# Side-chain swaps in a nanobody against a CPCC domain protein

The target is a cysteine-rich CPCC domain-containing protein from Pseudomonadaceae.

Target sequence: MFACPCCGYFSLSSSASYEICSVCFWEDDGVRDEHTVSGPNQATLATARQNLAEFGACDLASVDRVDRQARERYRAPEAPVD

Starting nanobody, numbered sequentially along the chain: QVQLQESGGGLVQAGGSLRLSCAASGTTVSTSKNGWYRQAPGKEREFVATIFSDGITNYADSVKGRFTISRDNAKNTVYLQMNSLKPEDTAVYYCAVVELPEGYKTYWGQGTQVTVSS

Predicted complex (target, then binder):
């Protein structure tokens, strides 16, 4: 499993392959730079991570699309490094 | 078993139009996230358009105003209307369906070739 670039949970079966993270609903299009706008997400990782911290999904429209049980199935992100 | 069948590709002159179809079986497009992607020779697959279960759409900047994604829930089919085609739109076009809310598995079609001549 691969880490989602937005939430860090190991919820993706492949990297940069347009899979959708069930934890936060980010579509992994290969964007890794925090300030690059992702086409399928219409947002930057910086914004999506703020949204995740505030209301639990990569954007407001995705709050009802996330799998509430996914955090129990997948390995959590490691503690942040600076 | 989920199956996706793209159709509607072909050869068209620049400025022309094509409509791609993606007929789905084994899943329901009205409750899924659906998308179109394309891959030109020697390039990585790129995002073209997506439509969500609530009907919200997103487009790549390179196709905004020219392409329209839609779906017909009764036919379980997703469409891509492509207008004002340019040679740089030449690619194999793939549809994708993400089953929601369970599994979050992405299914891909086999692709249909679109060739735009100048």
């Amino acid at each position: 499993m691969f880490a989602c670039p937005c939430c860090g949970y190991f919820s993706l079966s492949s990297s940069a392959s347009y899979e959708i993270c069930s934890v936060c609903f980010w579509e992994d299009d290969g964007v890794r730079d925090e300030h690059t706008v992702s086409g399928p997400n219409q947002a930057t990782l910086a914004t999506a991570r703020q949204n995740l911290a505030e209301f639990g999904a990569c954007d407001l429209a995705s709050v009802d699309r996330v799998d509430r049980q996914a955090r129990e199935r997948y390995r959590a992100p490691e503690a942040p490094v600076d | 078993q989920v199956q996706l069948q793209e159709s509607g590709g072909g050869l068209v002159q620049a400025g022309g139009s094509l409509r791609l179809s993606c007929a789905a079986s084994g899943t329901t497009v009205s409750t899924s996230k659906n998308g179109w992607y394309r891959q030109a020779p020697g390039k990585e697959r790129e995002f073209v358009a997506t439509i969500f279960s609530d009907g919200i759409t997103n487009y790549a900047d390179s196709v905004k105003g020219r392409f329209t994604i839609s779906r017909d829930n009764a036919k379980n089919t997703v469409y891509l209307q492509m207008n004002s085609l340019k040679p740089e739109d030449t690619a194999v076009y793939y549809c994708a369906v993400v089953e929601l809310p369970e599994g979050y598995k992405t299914y891909w079609g086999q692709g249909t070739q679109v060739t735009v001549s100048s």

All structures and binding changes described here are computed predictions, not laboratory observations.

## Step 1

What happens with arginine in place of Lys33 in the nanobody's CDR1 and tryptophan in place of Leu100 in CDR3?

Predicted binding is reduced, so the starting design remains the reference, the best so far. Both original residues rest against target Phe25, and Lys33 also meets target Ile20 and forms a salt bridge with Glu27. The bulkier variant cannot be placed reliably, and neither swap can be singled out.

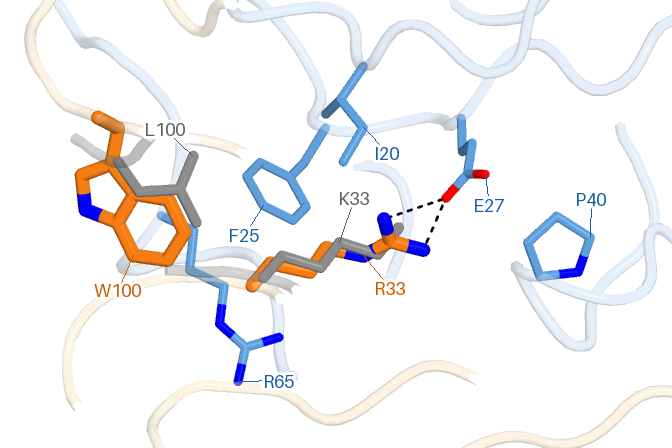
Arginine in place of Lys33 and tryptophan in place of Leu100, with old side chains gray, new ones orange, and target residues including Ile20, Phe25 and Glu27 blue. Throughout, dashed lines are the polar contacts of just the one model drawn; only those that persist from model to model count as bonds in the text.

## Step 2

How does arginine in place of Ile56, in CDR2, fare?

It is expected to help, and this design becomes the reference. Ile56 has no lasting contact, whereas arginine brushes target Asp59 and Ala61. Attraction to the acidic Asp59 may explain the gain.

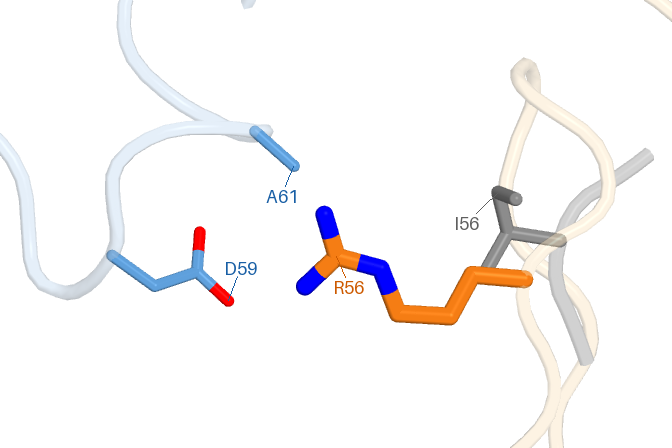
Arginine in place of Ile56, with target Asp59 and Ala61.

## Step 3

What follows from leucine in place of both Lys33 and CDR2's Ser53?

Predicted binding is sharply reduced, and the pair is dropped. Leucine can reproduce neither Lys33's salt bridge to target Glu27 nor Ser53's hydrogen bond to target Arg65. Either loss could matter, but the variant has no dependable modelled position.

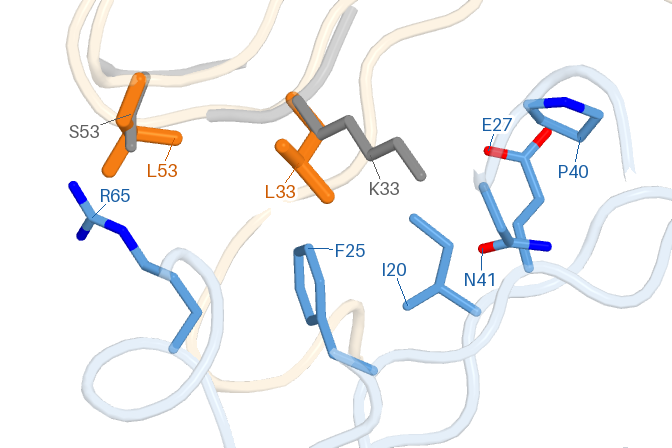
Leucine in place of Lys33 and Ser53, overlaid on the earlier design's pose, with target Ile20, Phe25, Glu27 and Arg65.

## Step 4

What does aspartate in place of Glu102, in CDR3, do?

Predicted binding is essentially unchanged, and the reference stays. Neither acid makes steady contact with the target, so shortening the side chain probably disturbs little.

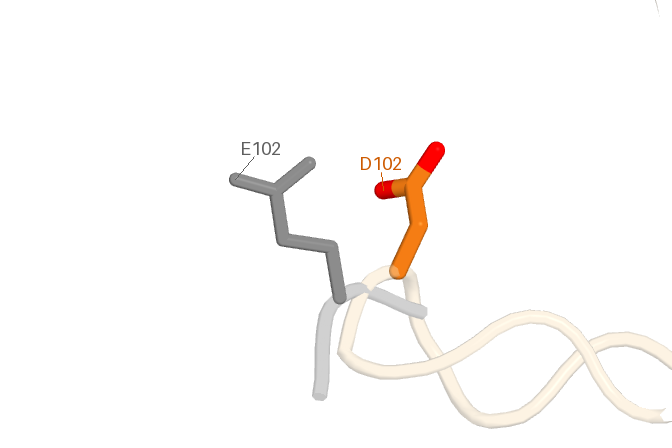
Aspartate in place of Glu102, with no target residue near enough to draw.

## Step 5

What comes of tryptophan in place of Tyr104, in CDR3?

The swap is expected to hurt and is not kept. Both rings lie against target Ser22, Phe25, Arg65, Val66 and Asp67. Tyrosine hydrogen-bonds to the backbone of Arg65 and Asp67, but tryptophan keeps only the Arg65 bond, suggesting that packing alone is not enough here.

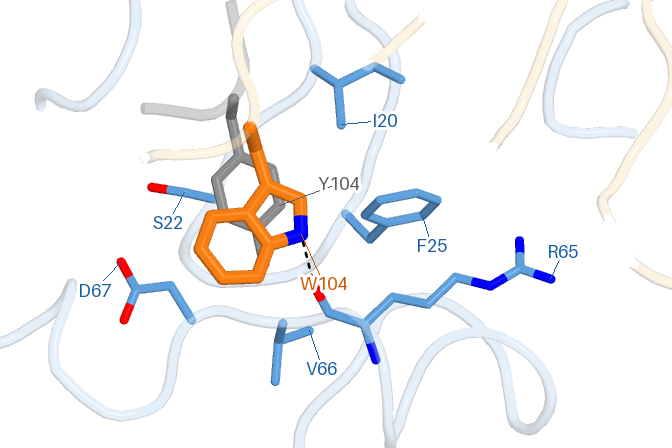
Tryptophan in place of Tyr104, with target Ser22, Phe25, Arg65 and Asp67.

## Step 6

How does the design respond to glutamate in place of Thr50, in CDR2?

There is a large predicted loss, so threonine stays. Thr50 only grazes target Pro40, and the variant has no reliable placement. A longer, negative side chain might crowd this spot or repel target Glu27.

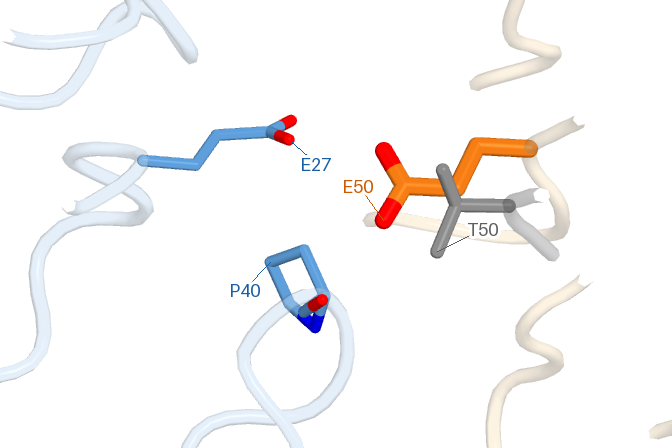
Glutamate in place of Thr50, with target Glu27 and Pro40.

## Step 7

What happens with arginine in place of Thr106, in CDR3?

Predicted binding is improved, giving a new reference. Threonine only skims target Tyr18 and Glu19. Arginine hydrogen-bonds to the backbone of Tyr18, lies against Ile20 and forms a salt bridge with Glu27, so its reach and positive charge both appear useful. Nanobody Lys33 also gains a hydrogen bond to the backbone of target Pro40.

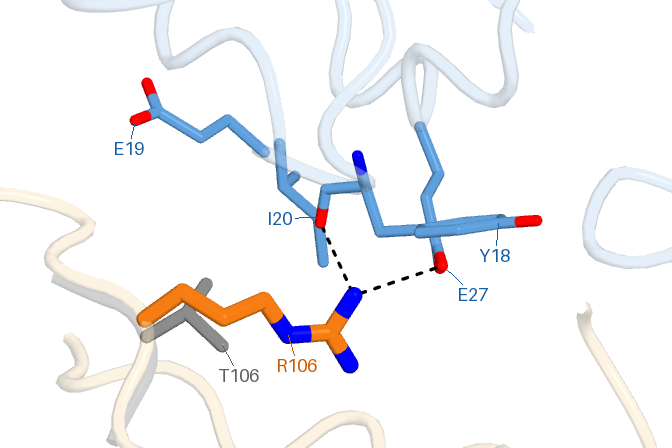
Arginine in place of Thr106, with target Tyr18, Glu19, Ile20 and Glu27.

## Step 8

What is the effect of tyrosine in place of both Thr31 in CDR1 and Phe52 in CDR2?

Predicted binding is about the same, and neither is kept. Position 31 loses a faint contact with target Arg65. Phe52, which in this reference only brushes target Pro40 and Asp59, gives way to a tyrosine that hydrogen-bonds to Pro40's backbone. The effects may be small or may cancel.

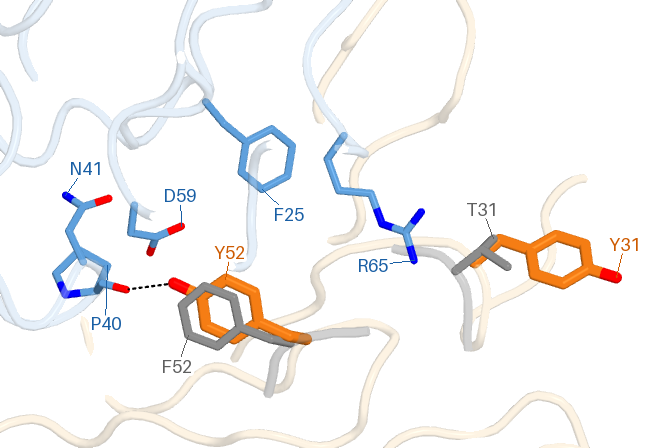
Tyrosine in place of Thr31 and Phe52, with target Phe25, Pro40, Asp59 and Arg65.

## Step 9

How does valine in place of Phe52 fare?

It is expected to make little difference, and phenylalanine stays. Valine loses the ring's light contacts with target Pro40 and Asp59, which seem to contribute little in this reference.

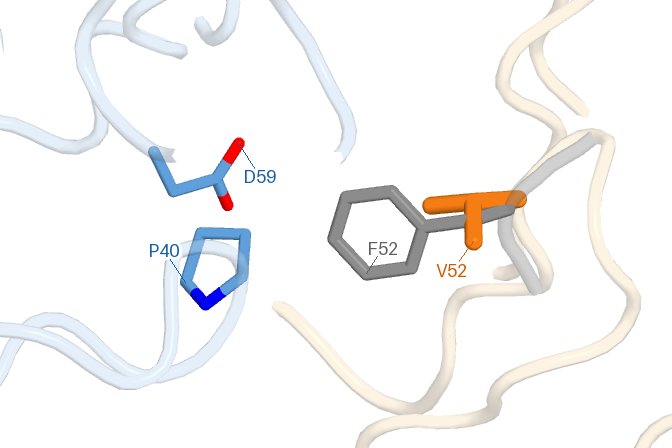
Valine in place of Phe52, with target Pro40 and Asp59.

## Step 10

What follows from glutamate in place of Asp54, in CDR2, together with aspartate in place of Glu102?

The pair brings a predicted gain, and both swaps enter the reference. Position 54 grazes target Ala61 before and after, while position 102 still has no steady contact, so their own contacts do not explain the result. Nanobody Phe52 now settles against target Phe25, a possible indirect benefit. Asp102 alone is neutral in step 4, which hints at Glu54, but that comparison uses an earlier reference.

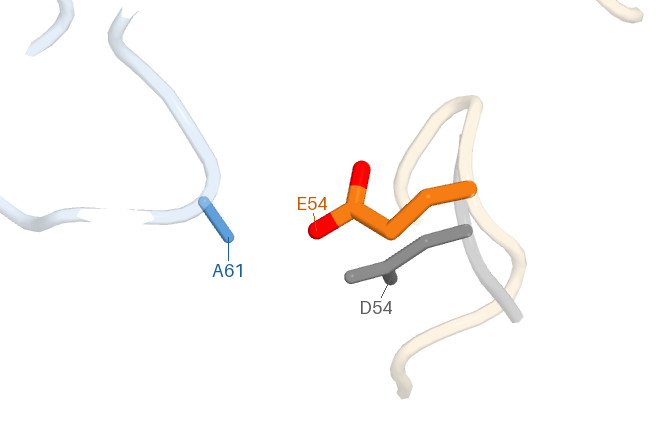
Glutamate in place of Asp54, with target Ala61.

## Step 11

What does asparagine in place of Tyr104 do?

Predicted binding is greatly reduced, and tyrosine stays. Asparagine finds hydrogen bonds to target Ser11, Ser22 and Tyr74, but gives up the ring's packing against Ser22, Phe25 and Asp67 and its bonds to the Arg65 and Asp67 backbone. Nanobody Leu100 also loses target Phe25. The new polar contacts apparently cannot make up for this.

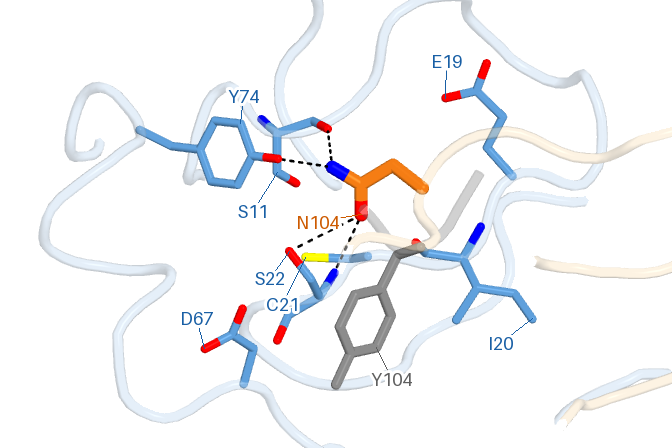
Asparagine in place of Tyr104, with target Ser11, Ser22, Asp67 and Tyr74.

## Step 12

What comes of arginine in place of Lys33 on its own?

It is expected to hurt, so lysine stays. Arginine retains the contacts with target Ile20 and Phe25 and the salt bridge to Glu27, but lacks the hydrogen bond to Pro40's backbone. Nanobody Arg106 loses its packing against target Ile20, although the backbone of nanobody Tyr59 gains a bond to target Gln42. With charge preserved, the broader tip seems to fit less well.

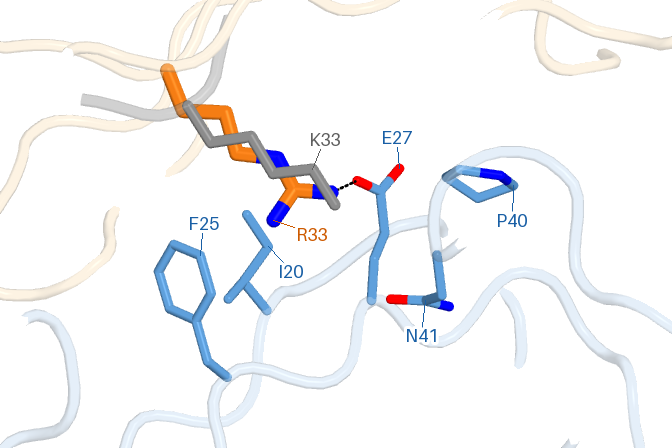
Arginine in place of Lys33, with target Ile20, Phe25, Glu27 and Pro40.

## Step 13

How does the design respond to phenylalanine in place of Arg106?

The predicted loss is large, and the swap is discarded. The ring rests on target Tyr18 but forfeits the backbone bond there, the Ile20 contact and the Glu27 salt bridge. Nanobody Lys33 loses its packing against target Ile20 and Phe25, and nanobody Phe52 also leaves Phe25. The disruption seems to spread, outweighing new contacts from nanobody Asn58 and Tyr104.

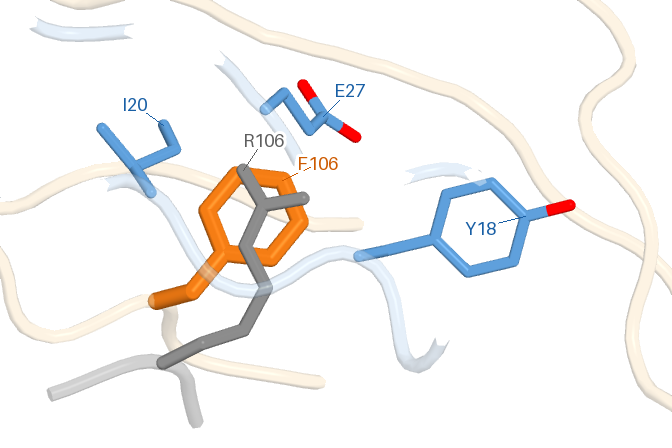
Phenylalanine in place of Arg106, with target Tyr18, Ile20 and Glu27.

## Step 14

What happens in CDR2 with alanine in place of Ser53 and aspartate in place of Asn58?

Predicted binding is strongly reduced, leaving the reference as it is. Alanine cannot make serine's hydrogen bond to target Arg65. Aspartate still meets target Gln42 but loses the bond to Pro40's backbone, plausibly because it lacks asparagine's amide donor. Nanobody Phe52 also comes away from target Phe25. Each swap's share is unknown.

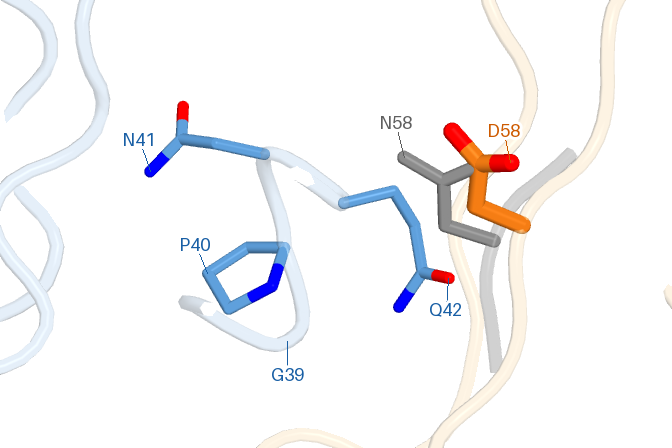
Aspartate in place of Asn58, with target Gly39, Pro40, Asn41 and Gln42.

## Step 15

What is the effect of tyrosine in place of Phe52 with threonine in place of Arg106?

Together they are expected to hurt, and neither is kept. Tyr52 holds on to target Phe25 and adds a hydrogen bond to Pro40's backbone, while nanobody Lys33 loses its own bond there. Thr106 merely skims target Tyr18. Losing arginine's contacts is a plausible cause, though this step does not isolate it.

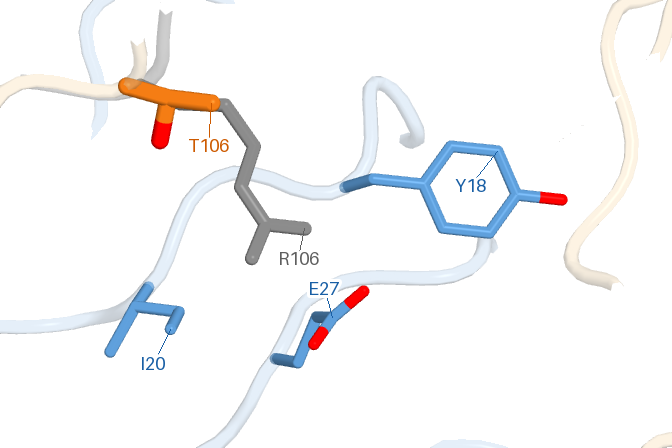
Threonine in place of Arg106, with target Tyr18, Ile20 and Glu27.

## Step 16

How do aspartate in place of Phe52 and asparagine in place of Tyr59, both in CDR2, fare?

They give a predicted loss and are dropped. Asp52 only brushes target Ala61, whereas the ring lies against Phe25. Position 59 grazes target Gln42 either way, and nanobody Tyr104 gains packing against target Arg65. A charge may suit position 52 poorly, but either swap could contribute.

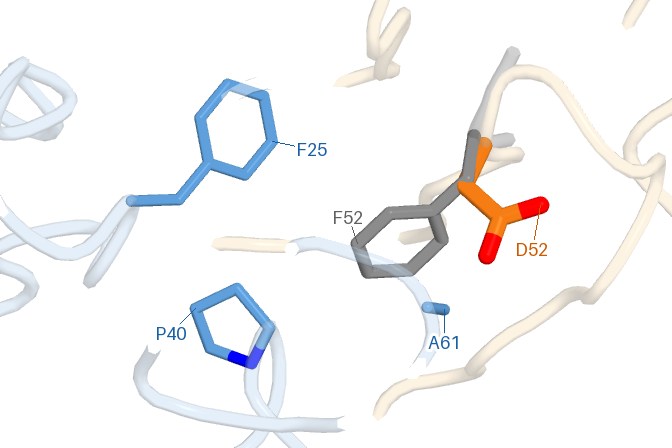
Aspartate in place of Phe52, with target Phe25, Pro40 and Ala61.

## Step 17

What does isoleucine in place of Tyr104 do?

Predicted binding is reduced, so tyrosine remains. Isoleucine sits against target Ile20, Ser22 and Phe25 but lacks the hydrogen bonds to the Arg65 and Asp67 backbone. Elsewhere in the nanobody, Lys33 and Phe52 lose packing contacts and the hydrogen bonds of CDR2 rearrange. Hydrophobic contact alone again appears insufficient.

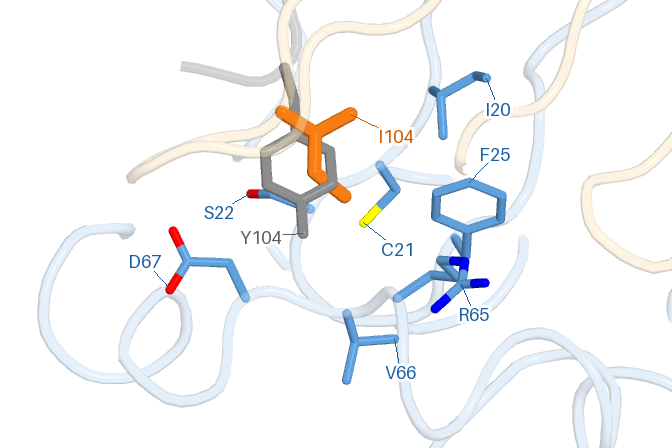
Isoleucine in place of Tyr104, with target Ile20, Ser22, Phe25, Arg65 and Asp67.

## Step 18

What follows from threonine in place of Arg106 on its own?

This reversal is expected to hurt and is not adopted. Faint contacts with target Tyr18 and Glu19 replace the Tyr18 backbone bond, Ile20 packing and Glu27 salt bridge. Nanobody Lys33 also loses its bond to target Pro40. This mirrors step 7 and suggests that removing arginine is enough to account for step 15.

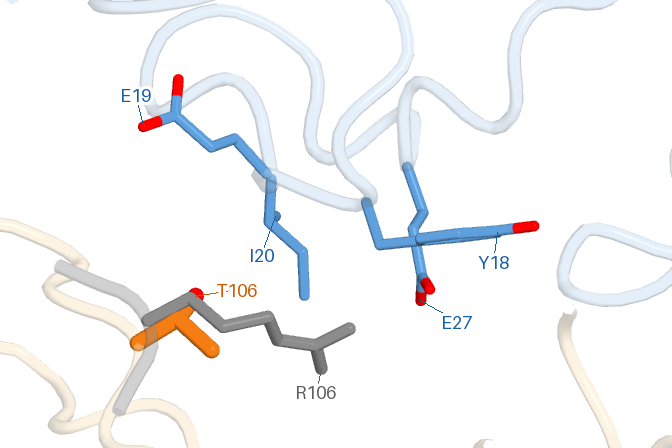
Threonine in place of Arg106, with target Tyr18, Glu19, Ile20 and Glu27.

## Step 19

What comes of phenylalanine in place of Leu100?

Predicted binding is roughly unchanged, and leucine stays. The ring keeps the contact with target Phe25 and reaches Arg65, which also gains a hydrogen bond from the backbone of nanobody Thr31. Nanobody Lys33 loses its bond to target Pro40, perhaps offsetting these additions.

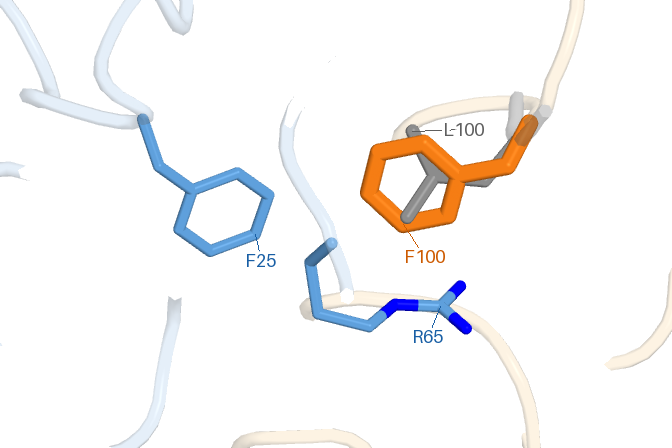
Phenylalanine in place of Leu100, with target Phe25 and Arg65.

## What the predictions favor

The best design overall carries arginine in place of both Ile56 and Thr106, glutamate in place of Asp54 and aspartate in place of Glu102. Its predicted binding is greatly improved over the start, and its interface is modelled with confidence.

Final sequence: QVQLQESGGGLVQAGGSLRLSCAASGTTVSTSKNGWYRQAPGKEREFVATIFSEGRTNYADSVKGRFTISRDNAKNTVYLQMNSLKPEDTAVYYCAVVELPDGYKRYWGQGTQVTVSS

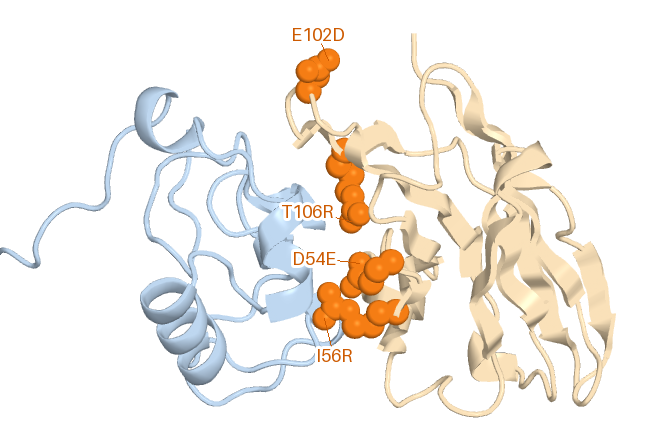
The whole final complex, with the target pale blue, the nanobody pale orange and side chains that differ from the start as orange spheres.

The predictions favor long, positive side chains that pair with target Glu27 while lying against Ile20: lysine at nanobody position 33 and arginine at 106. Arginine is also favored at 56, where it forms a salt bridge with target Asp59 in the final model. At 104, tyrosine outperforms every alternative tried, probably because it combines packing against target Phe25 with hydrogen bonds to the Arg65 and Asp67 backbone.

Around these, the nanobody's hydrophobic Phe52 and Leu100 cover target Phe25, and both positions tolerate some uncharged replacements. Its polar Ser53 and Asn58 hydrogen-bond to target Arg65 and Pro40, though each is altered only alongside another swap. Framework residues Tyr37, Arg45, Phe47 and Trp108 gather around target Tyr18, and nanobody Val98 meets target Ile20, but none of these is tested.

The predictions argue against glutamate at 50, arginine at 33, any tested replacement of Tyr104 or Arg106, and paired swaps that strip polar contacts from positions 33, 53 and 58. Keeping a residue's charge or aromatic character is not enough when its particular hydrogen bonds and packing are lost.